Biochemist: How does the starting design, an 87-residue minibinder, sit on this CENP-V/GFA domain-containing protein from Hyphomicrobiales?

Target: MRIRTGSCLCGAVGYRVEGEPLRVGLCHCADCRKSSGSAFVFFAVWPRRAFSHSGEIATFAGRSFCPACGSRLFCLREDAAEIRLGSLDSPPTDLAGS

Starting binder: GLLEYLEPKVNNKFEIMSEFDETSAWVLEQIYLEFRNTKDPGLKKMYANVFMIFIVSALRFAKKNGDTKLAERVRAVGLKHIKEVEQ

Here is the predicted structure of the unmutated complex.
């Protein structure tokens, strides 16, 4: 089973996801643009049970980030973890189909 | 047209998870710029795929909703860059 890890810019927060994501995609809505400062955000969804994290996080409107460096990382739902793919330690080139 | 040309070339594994509007053609241009400016072959291929998927998704949405302006704007950006992207 594949393991992927991610982290914030300063390293205080880390996370781990196991297996393949349920969904992979791109969002370009205004909220995603404002929260990222980018034209679009790549993200993927894992089952909540496949996700774990370490370090102190803060959350705004379901969007979790590192309070020390500001990196936006994931959104946690009861049954899902939505990962901002730019926060993965390795570029997610295999997730956009090829 | 462009939709019919690209539909068989994309897979449905990657989703565009937001609705399209008057900013969508600008977003598509930004995806092209990421493709053009990255040197990593794996990332370059990823952005090329995302560029084509975005066009297909936007044109399907425009067709379903009768949004001819969205379709025109997306086609303009798509046709401008598709030969380079599709290498």
């Amino acid at each position: 089973m594949r393991i992927r890890t991610g982290s914030c810019l300063c390293g205080a927060v880390g996370y781990r996801v196991e297996g393949e994501p349920l969904r992979v995609g791109l969002c370009h809505c205004a909220d995603c643009r404002k929260s990222s400062g980018s034209a679009f955000v790549f993200f993927a969804v894992w089952p909540r049970r496949a996700f774990s994290h370490s370090g102190e996080i803060a959350t705004f409107a379901g969007r979790s980030f590192c309070p020390a460096c500001g990196s936006r990382l994931f959104c946690l739902r009861e049954d899902a973890a939505e990962i901002r793919l730019g926060s993965l330690d390795s570029p997610p080139t295999d997730l956009a189909g090829s | 047209g462009l939709l019919e040309y690209l539909e068989p070339k994309v897979n449905n594994k990657f989703e565009i998870m937001s609705e399209f509007d008057e900013t969508s053609a600008w977003v598509l241009e930004q995806i092209y710029l990421e493709f053009r400016n990255t040197k990593d072959p794996g990332l370059k291929k990823m952005y090329a795929n995302v560029f084509m998927i975005f066009i297909v998704s936007a044109l399907r949405f425009a067709k379903k909703n009768g949004d001819t302006k969205l379709a025109e704007r997306v086609r303009a950006v798509g046709l401008k860059h598709i030969k380079e992207v599709e290498q």

Structural biologist: Every structure and binding verdict here comes from computation, not experiment. The binder's strand pairs with target Val24 and Leu26 through backbone hydrogen bonds, with binder Phe14 lying alongside. The binder's second and third helices cover target His28, Ala39, Phe40 and Phe42.

Biochemist: What happens with the binder changes p.Phe14Arg, p.Glu15Arg, p.Val27Thr and p.Phe54Leu?

Structural biologist: This variant is expected to be a far weaker binder, with no reliable placement. Binder Phe14 had covered a hydrophobic patch, and Glu15 formed a salt bridge with target Arg23. Arginine plausibly suits neither site, though the other changes may contribute.

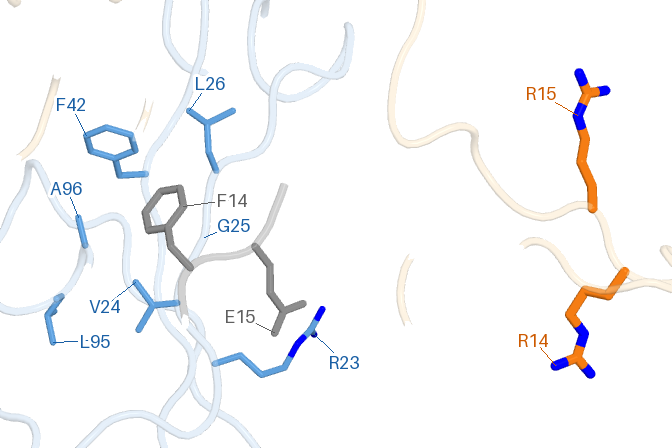
Changes p.Phe14Arg and p.Glu15Arg, overlaid on the earlier pose near target Arg23, Val24 and Phe42, with old side chains gray, new ones orange and target residues blue. In every panel, a dashed line is a polar contact in that particular model; only those that persist from model to model count as bonds in the text.

Biochemist: And p.Phe20Met, p.Gln30Trp, p.Tyr47Glu and p.Asn49Leu?

Structural biologist: The predicted effect is strongly negative, and the pose is uncertain. Glutamate replaces a ring that rested on target Phe42, while leucine cannot reproduce binder Asn49's hydrogen bond to the target's Gly97 backbone. Either could matter.

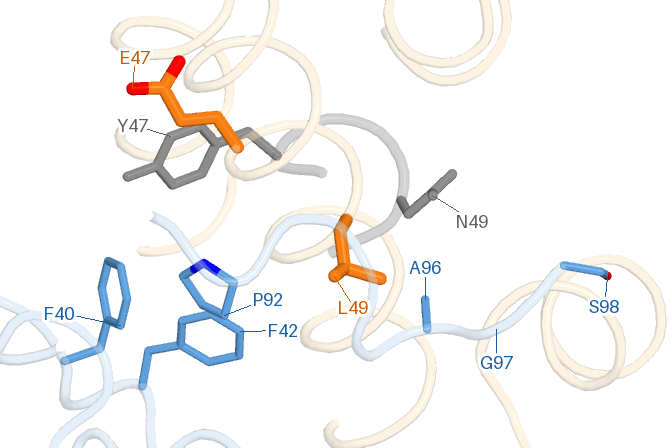
Changes p.Asn49Leu and p.Tyr47Glu near target Phe42 and Gly97.

Biochemist: What about p.Glu15Val with p.Met17Leu in the strand?

Structural biologist: The pair is predicted to bind more weakly. Backbone pairing survives, but valine gives up the salt bridge to target Arg23, and leucine misses target Val24 and Gly25, which methionine reached. Pairing alone seems insufficient.

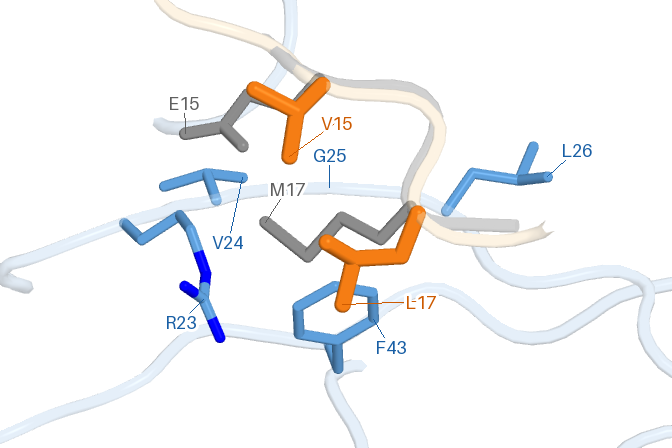
Changes p.Met17Leu and p.Glu15Val near target Arg23, Val24 and Phe43.

Biochemist: Suppose we combine p.Glu15Lys and p.Met46Tyr?

Structural biologist: A much weaker binder is expected, without a trustworthy pose. Lysine may repel target Arg23, and tyrosine brings a hydroxyl where methionine made nonpolar contact with target Phe42 and Ala96.

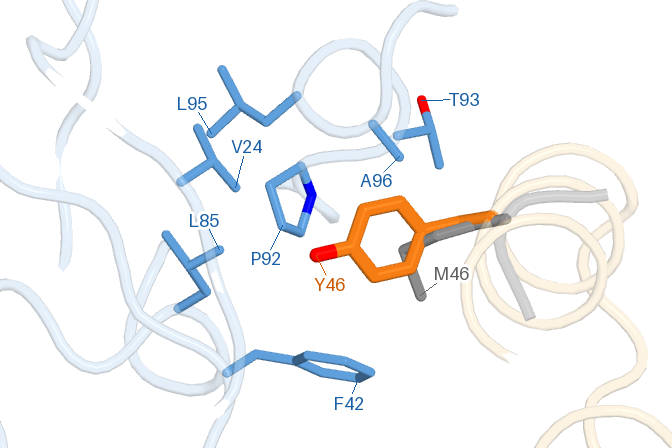
Change p.Met46Tyr near target Phe42 and Ala96.

Biochemist: How do p.Ile31Thr and p.Glu34Asn fare?

Structural biologist: They are predicted to bind far more weakly, with no dependable arrangement. Both original second-helix residues lay against target Phe40, and shorter polar replacements probably cover that ring poorly.

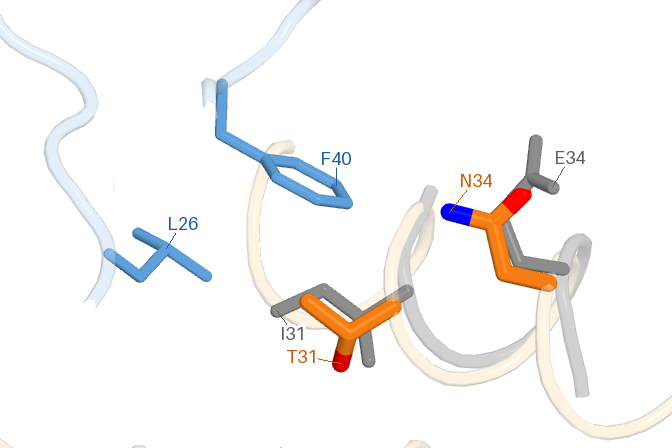
Changes p.Ile31Thr and p.Glu34Asn near target Leu26 and Phe40.

Biochemist: And p.Phe14Leu with p.Gln30Phe?

Structural biologist: The predicted effect is negative. Leucine keeps target Gly25 and Phe42 but loses Val24, Leu26 and Ala96, suggesting it is too small for that patch. Binder Phe30 meets target Ala39, just as glutamine did.

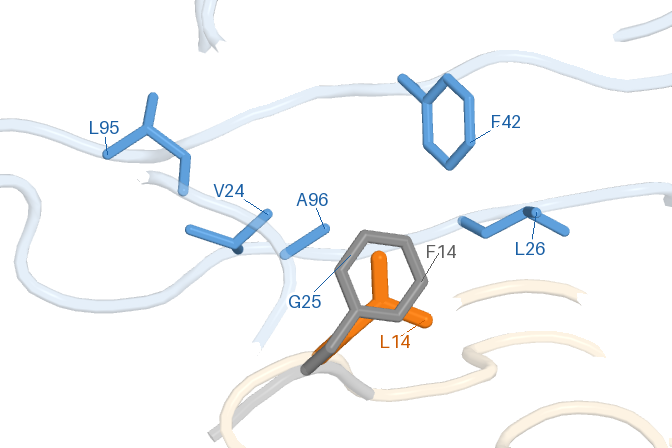
Change p.Phe14Leu near target Val24, Leu26, Phe42 and Ala96.

Biochemist: What of p.Asn11Asp, p.Ser18His, p.Glu34Gln and p.Val50Ile?

Structural biologist: This variant is predicted to bind much more weakly, and its position is unresolved. Binder Ser18 had nestled against target Cys27, His28 and Cys29, hydrogen bonding to His28. Histidine may crowd that spot, but its effect isn't isolated.

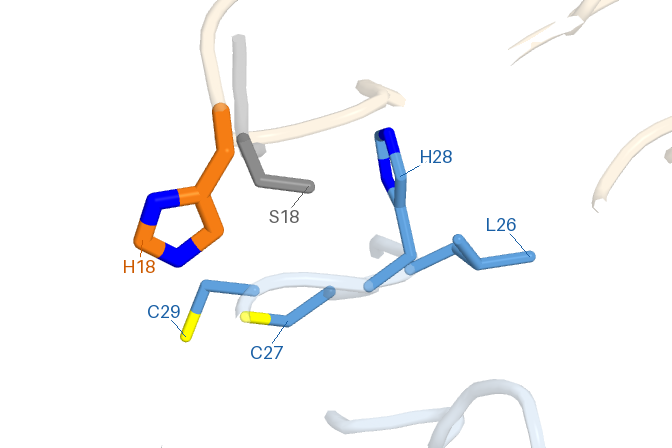
Change p.Ser18His near target Cys27, His28 and Cys29.

Biochemist: How about p.Phe14Trp with p.Glu15Ala?

Structural biologist: That is expected to be a weaker binder. Tryptophan gains a hydrogen bond to the target's Leu95 backbone but loses target Leu26. Alanine keeps the strand pairing without the salt bridge, so tryptophan itself may not be at fault.

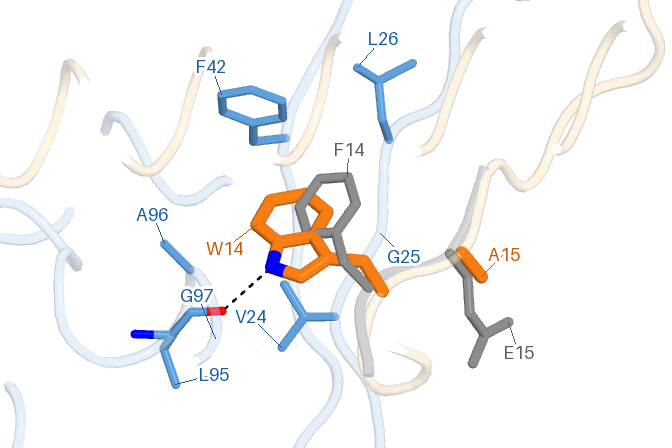
Changes p.Phe14Trp and p.Glu15Ala near target Val24, Leu26 and Leu95.

Biochemist: And p.Ile16Phe with p.Val27Trp?

Structural biologist: The predicted effect is sharply negative, with no convincing pose. Binder Val27 fitted against target His28 and Phe40, while Ile16 only grazed the target. The large rings may not fit.

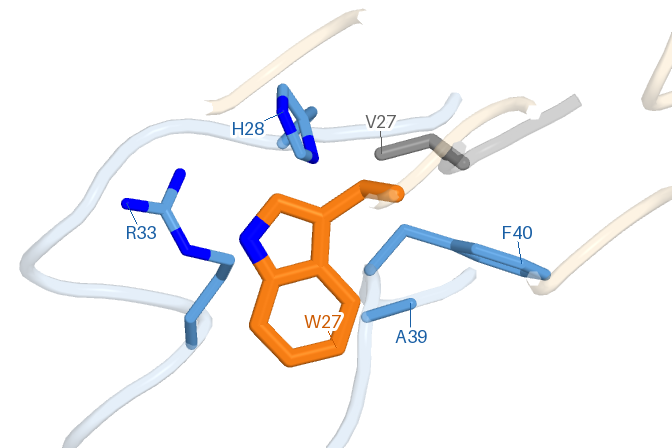
Change p.Val27Trp near target His28 and Phe40.

Biochemist: What do p.Glu19Pro and p.Phe54Tyr do?

Structural biologist: They are predicted to bind more tightly, making this the current lead. Tyrosine retains the ring's contact with target His28 and adds a hydrogen bond to it. That may outweigh the backbone hydrogen bond to the same residue lost with proline, although proline could also help by stiffening its loop.

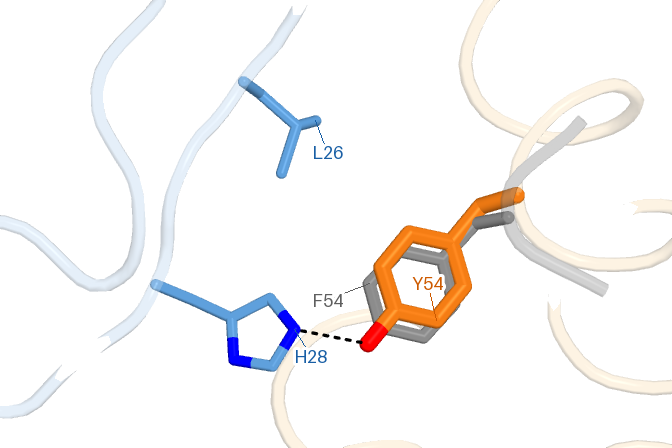
Change p.Phe54Tyr near target Leu26 and His28.

Biochemist: On that lead, what about p.Asn11Thr, p.Gly42Ala, p.Asn49Leu and p.Tyr54Trp?

Structural biologist: A far weaker binder is expected, with no credible placement. Tryptophan removes the hydroxyl available to target His28, and leucine replaces a polar neighbour of target Gly97. Blame cannot be assigned to one change.

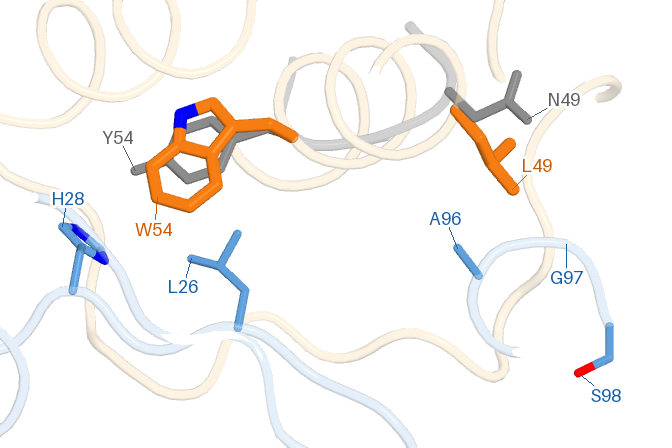
Changes p.Tyr54Trp and p.Asn49Leu near target His28 and Gly97.

Biochemist: And p.Ser18Gly, p.Met46Phe, p.Ser57Lys and p.Arg75Ala?

Structural biologist: The predicted effect is positive, so all four enter the current lead. Binder Phe46 keeps target Phe42 and Ala96 and also reaches Thr93, perhaps filling that surface better. Binder Asn11 gains a hydrogen bond to the target's Gly97 backbone. Glycine surrenders serine's hydrogen bonds to target His28, while binder positions 57 and 75 make no lasting contact.

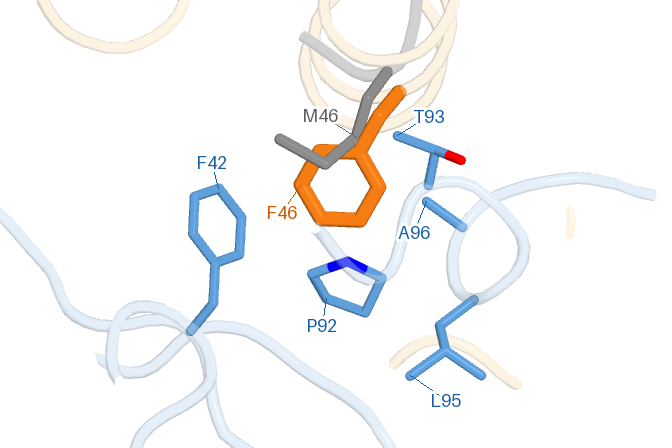
Change p.Met46Phe near target Phe42, Thr93 and Ala96.

Biochemist: What follows from p.Gly1Ser, p.Met17Gln, p.Phe20Met and p.Leu79Glu?

Structural biologist: This is expected to be a stronger binder and becomes the current lead. The contacts don't explain why. Glutamine, like methionine, pairs with the backbone of target Leu26 and His28 and rests on Cys27 and Phe43. The other changed positions have no persistent target contact.

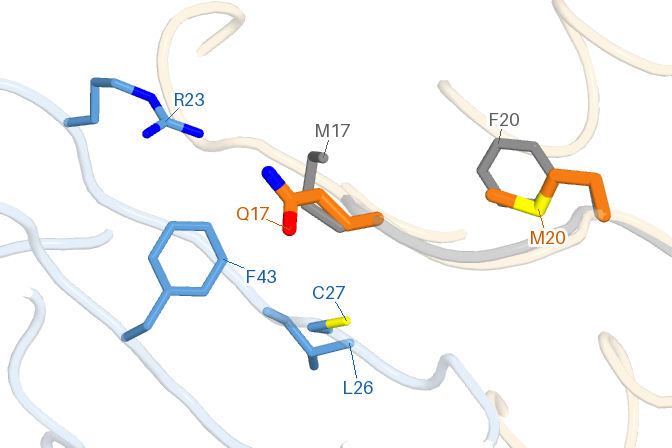
Changes p.Met17Gln and p.Phe20Met near target Leu26, Cys27 and Phe43.

Biochemist: How about p.Pro19Glu, p.Trp26Phe, p.Phe46Leu and p.Asn49Ser?

Structural biologist: The variant is predicted to bind far more weakly, although glutamate restores a backbone hydrogen bond to target His28. The smaller side chains seem to fall short: binder Phe26 only brushes target Ala39, Leu46 loses target Thr93, and Ser49 drops the hydrogen bond asparagine makes to the target's Ala96 backbone in the lead.

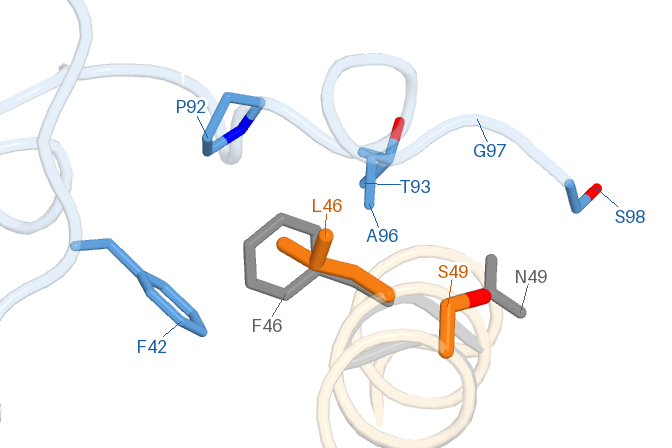
Changes p.Phe46Leu and p.Asn49Ser near target Phe42, Thr93 and Ala96.

Biochemist: And p.Asn11Pro, p.Ile16Phe, p.Phe46Tyr and p.Asn49Val?

Structural biologist: Here the predicted effect is strongly negative. Binder Tyr46 keeps phenylalanine's partners, and Phe16 settles against target Leu26. However, replacing both asparagines removes hydrogen bonds to the backbone of target Gly97 and Ala96, a plausible cost.

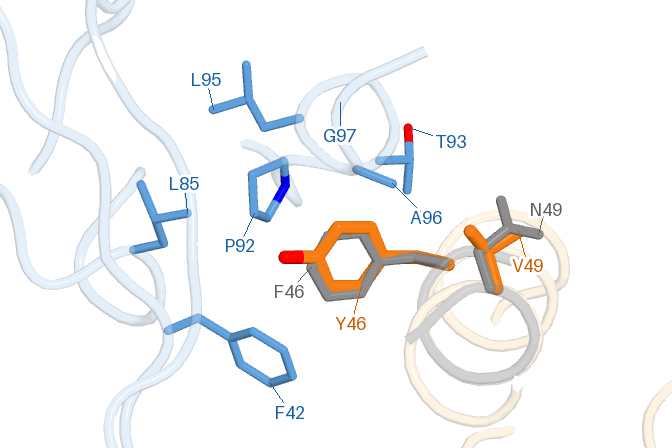
Changes p.Phe46Tyr and p.Asn49Val near target Phe42, Thr93 and Ala96.

Biochemist: What about p.Glu15Asp with p.Val27Leu?

Structural biologist: Together they are predicted to bind much more weakly. Aspartate preserves the salt bridge to target Arg23 but loses target Phe43. Leucine adds target Ala39, yet binder Tyr54's hydrogen bond to target His28 disappears, as do contacts from binder Gln30 and Phe46. Side-chain length may matter at either site.

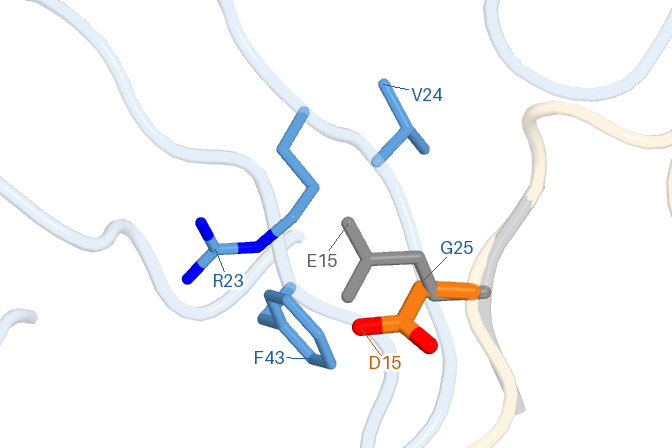
Change p.Glu15Asp near target Arg23 and Phe43.

Biochemist: Which design is best overall?

Structural biologist: The lead carrying p.Gly1Ser, p.Met17Gln, p.Ser18Gly, p.Glu19Pro, p.Phe20Met, p.Met46Phe, p.Phe54Tyr, p.Ser57Lys, p.Arg75Ala and p.Leu79Glu. It is predicted to bind far more tightly than the start, with a confidently modelled interface.

Final binder: SLLEYLEPKVNNKFEIQGPMDETSAWVLEQIYLEFRNTKDPGLKKFYANVFMIYIVKALRFAKKNGDTKLAERVAAVGEKHIKEVEQ

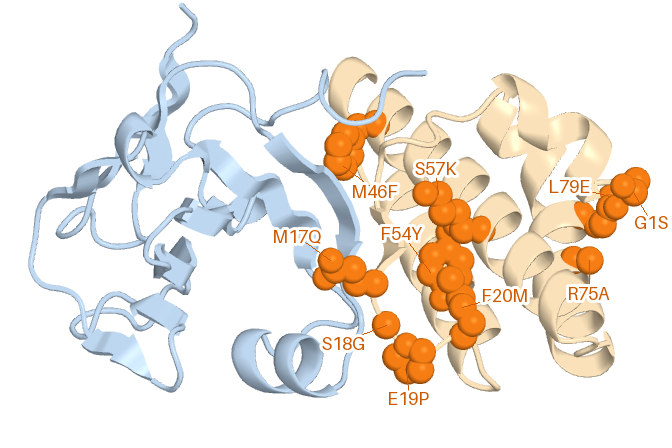
The final complex, with the target pale blue, the binder pale orange and side chains that differ from the start as orange spheres.

Biochemist: So what does this target want?

Structural biologist: The predictions favor a binder strand paired with target Val24, Leu26 and His28, with Phe14 covering the adjacent hydrophobic patch and Glu15 offering both charge and reach toward target Arg23 and Phe43. Binder Phe46, Tyr47 and Val50 supply nonpolar cover for target Phe42, as Ile31 does for target Phe40 and Trp26 for target Ala39. Target His28 appears to suit compact binder Val27 and hydrogen-bonding Tyr54, while binder Asn11 and Asn49 hold the target's backbone at Gly97 and Ala96.

The predictions discourage reversing, removing or shortening binder Glu15's charged side chain, enlarging position 27, shrinking hydrophobic contacts and replacing those asparagines. Because changes always came in groups, each individual preference remains an inference.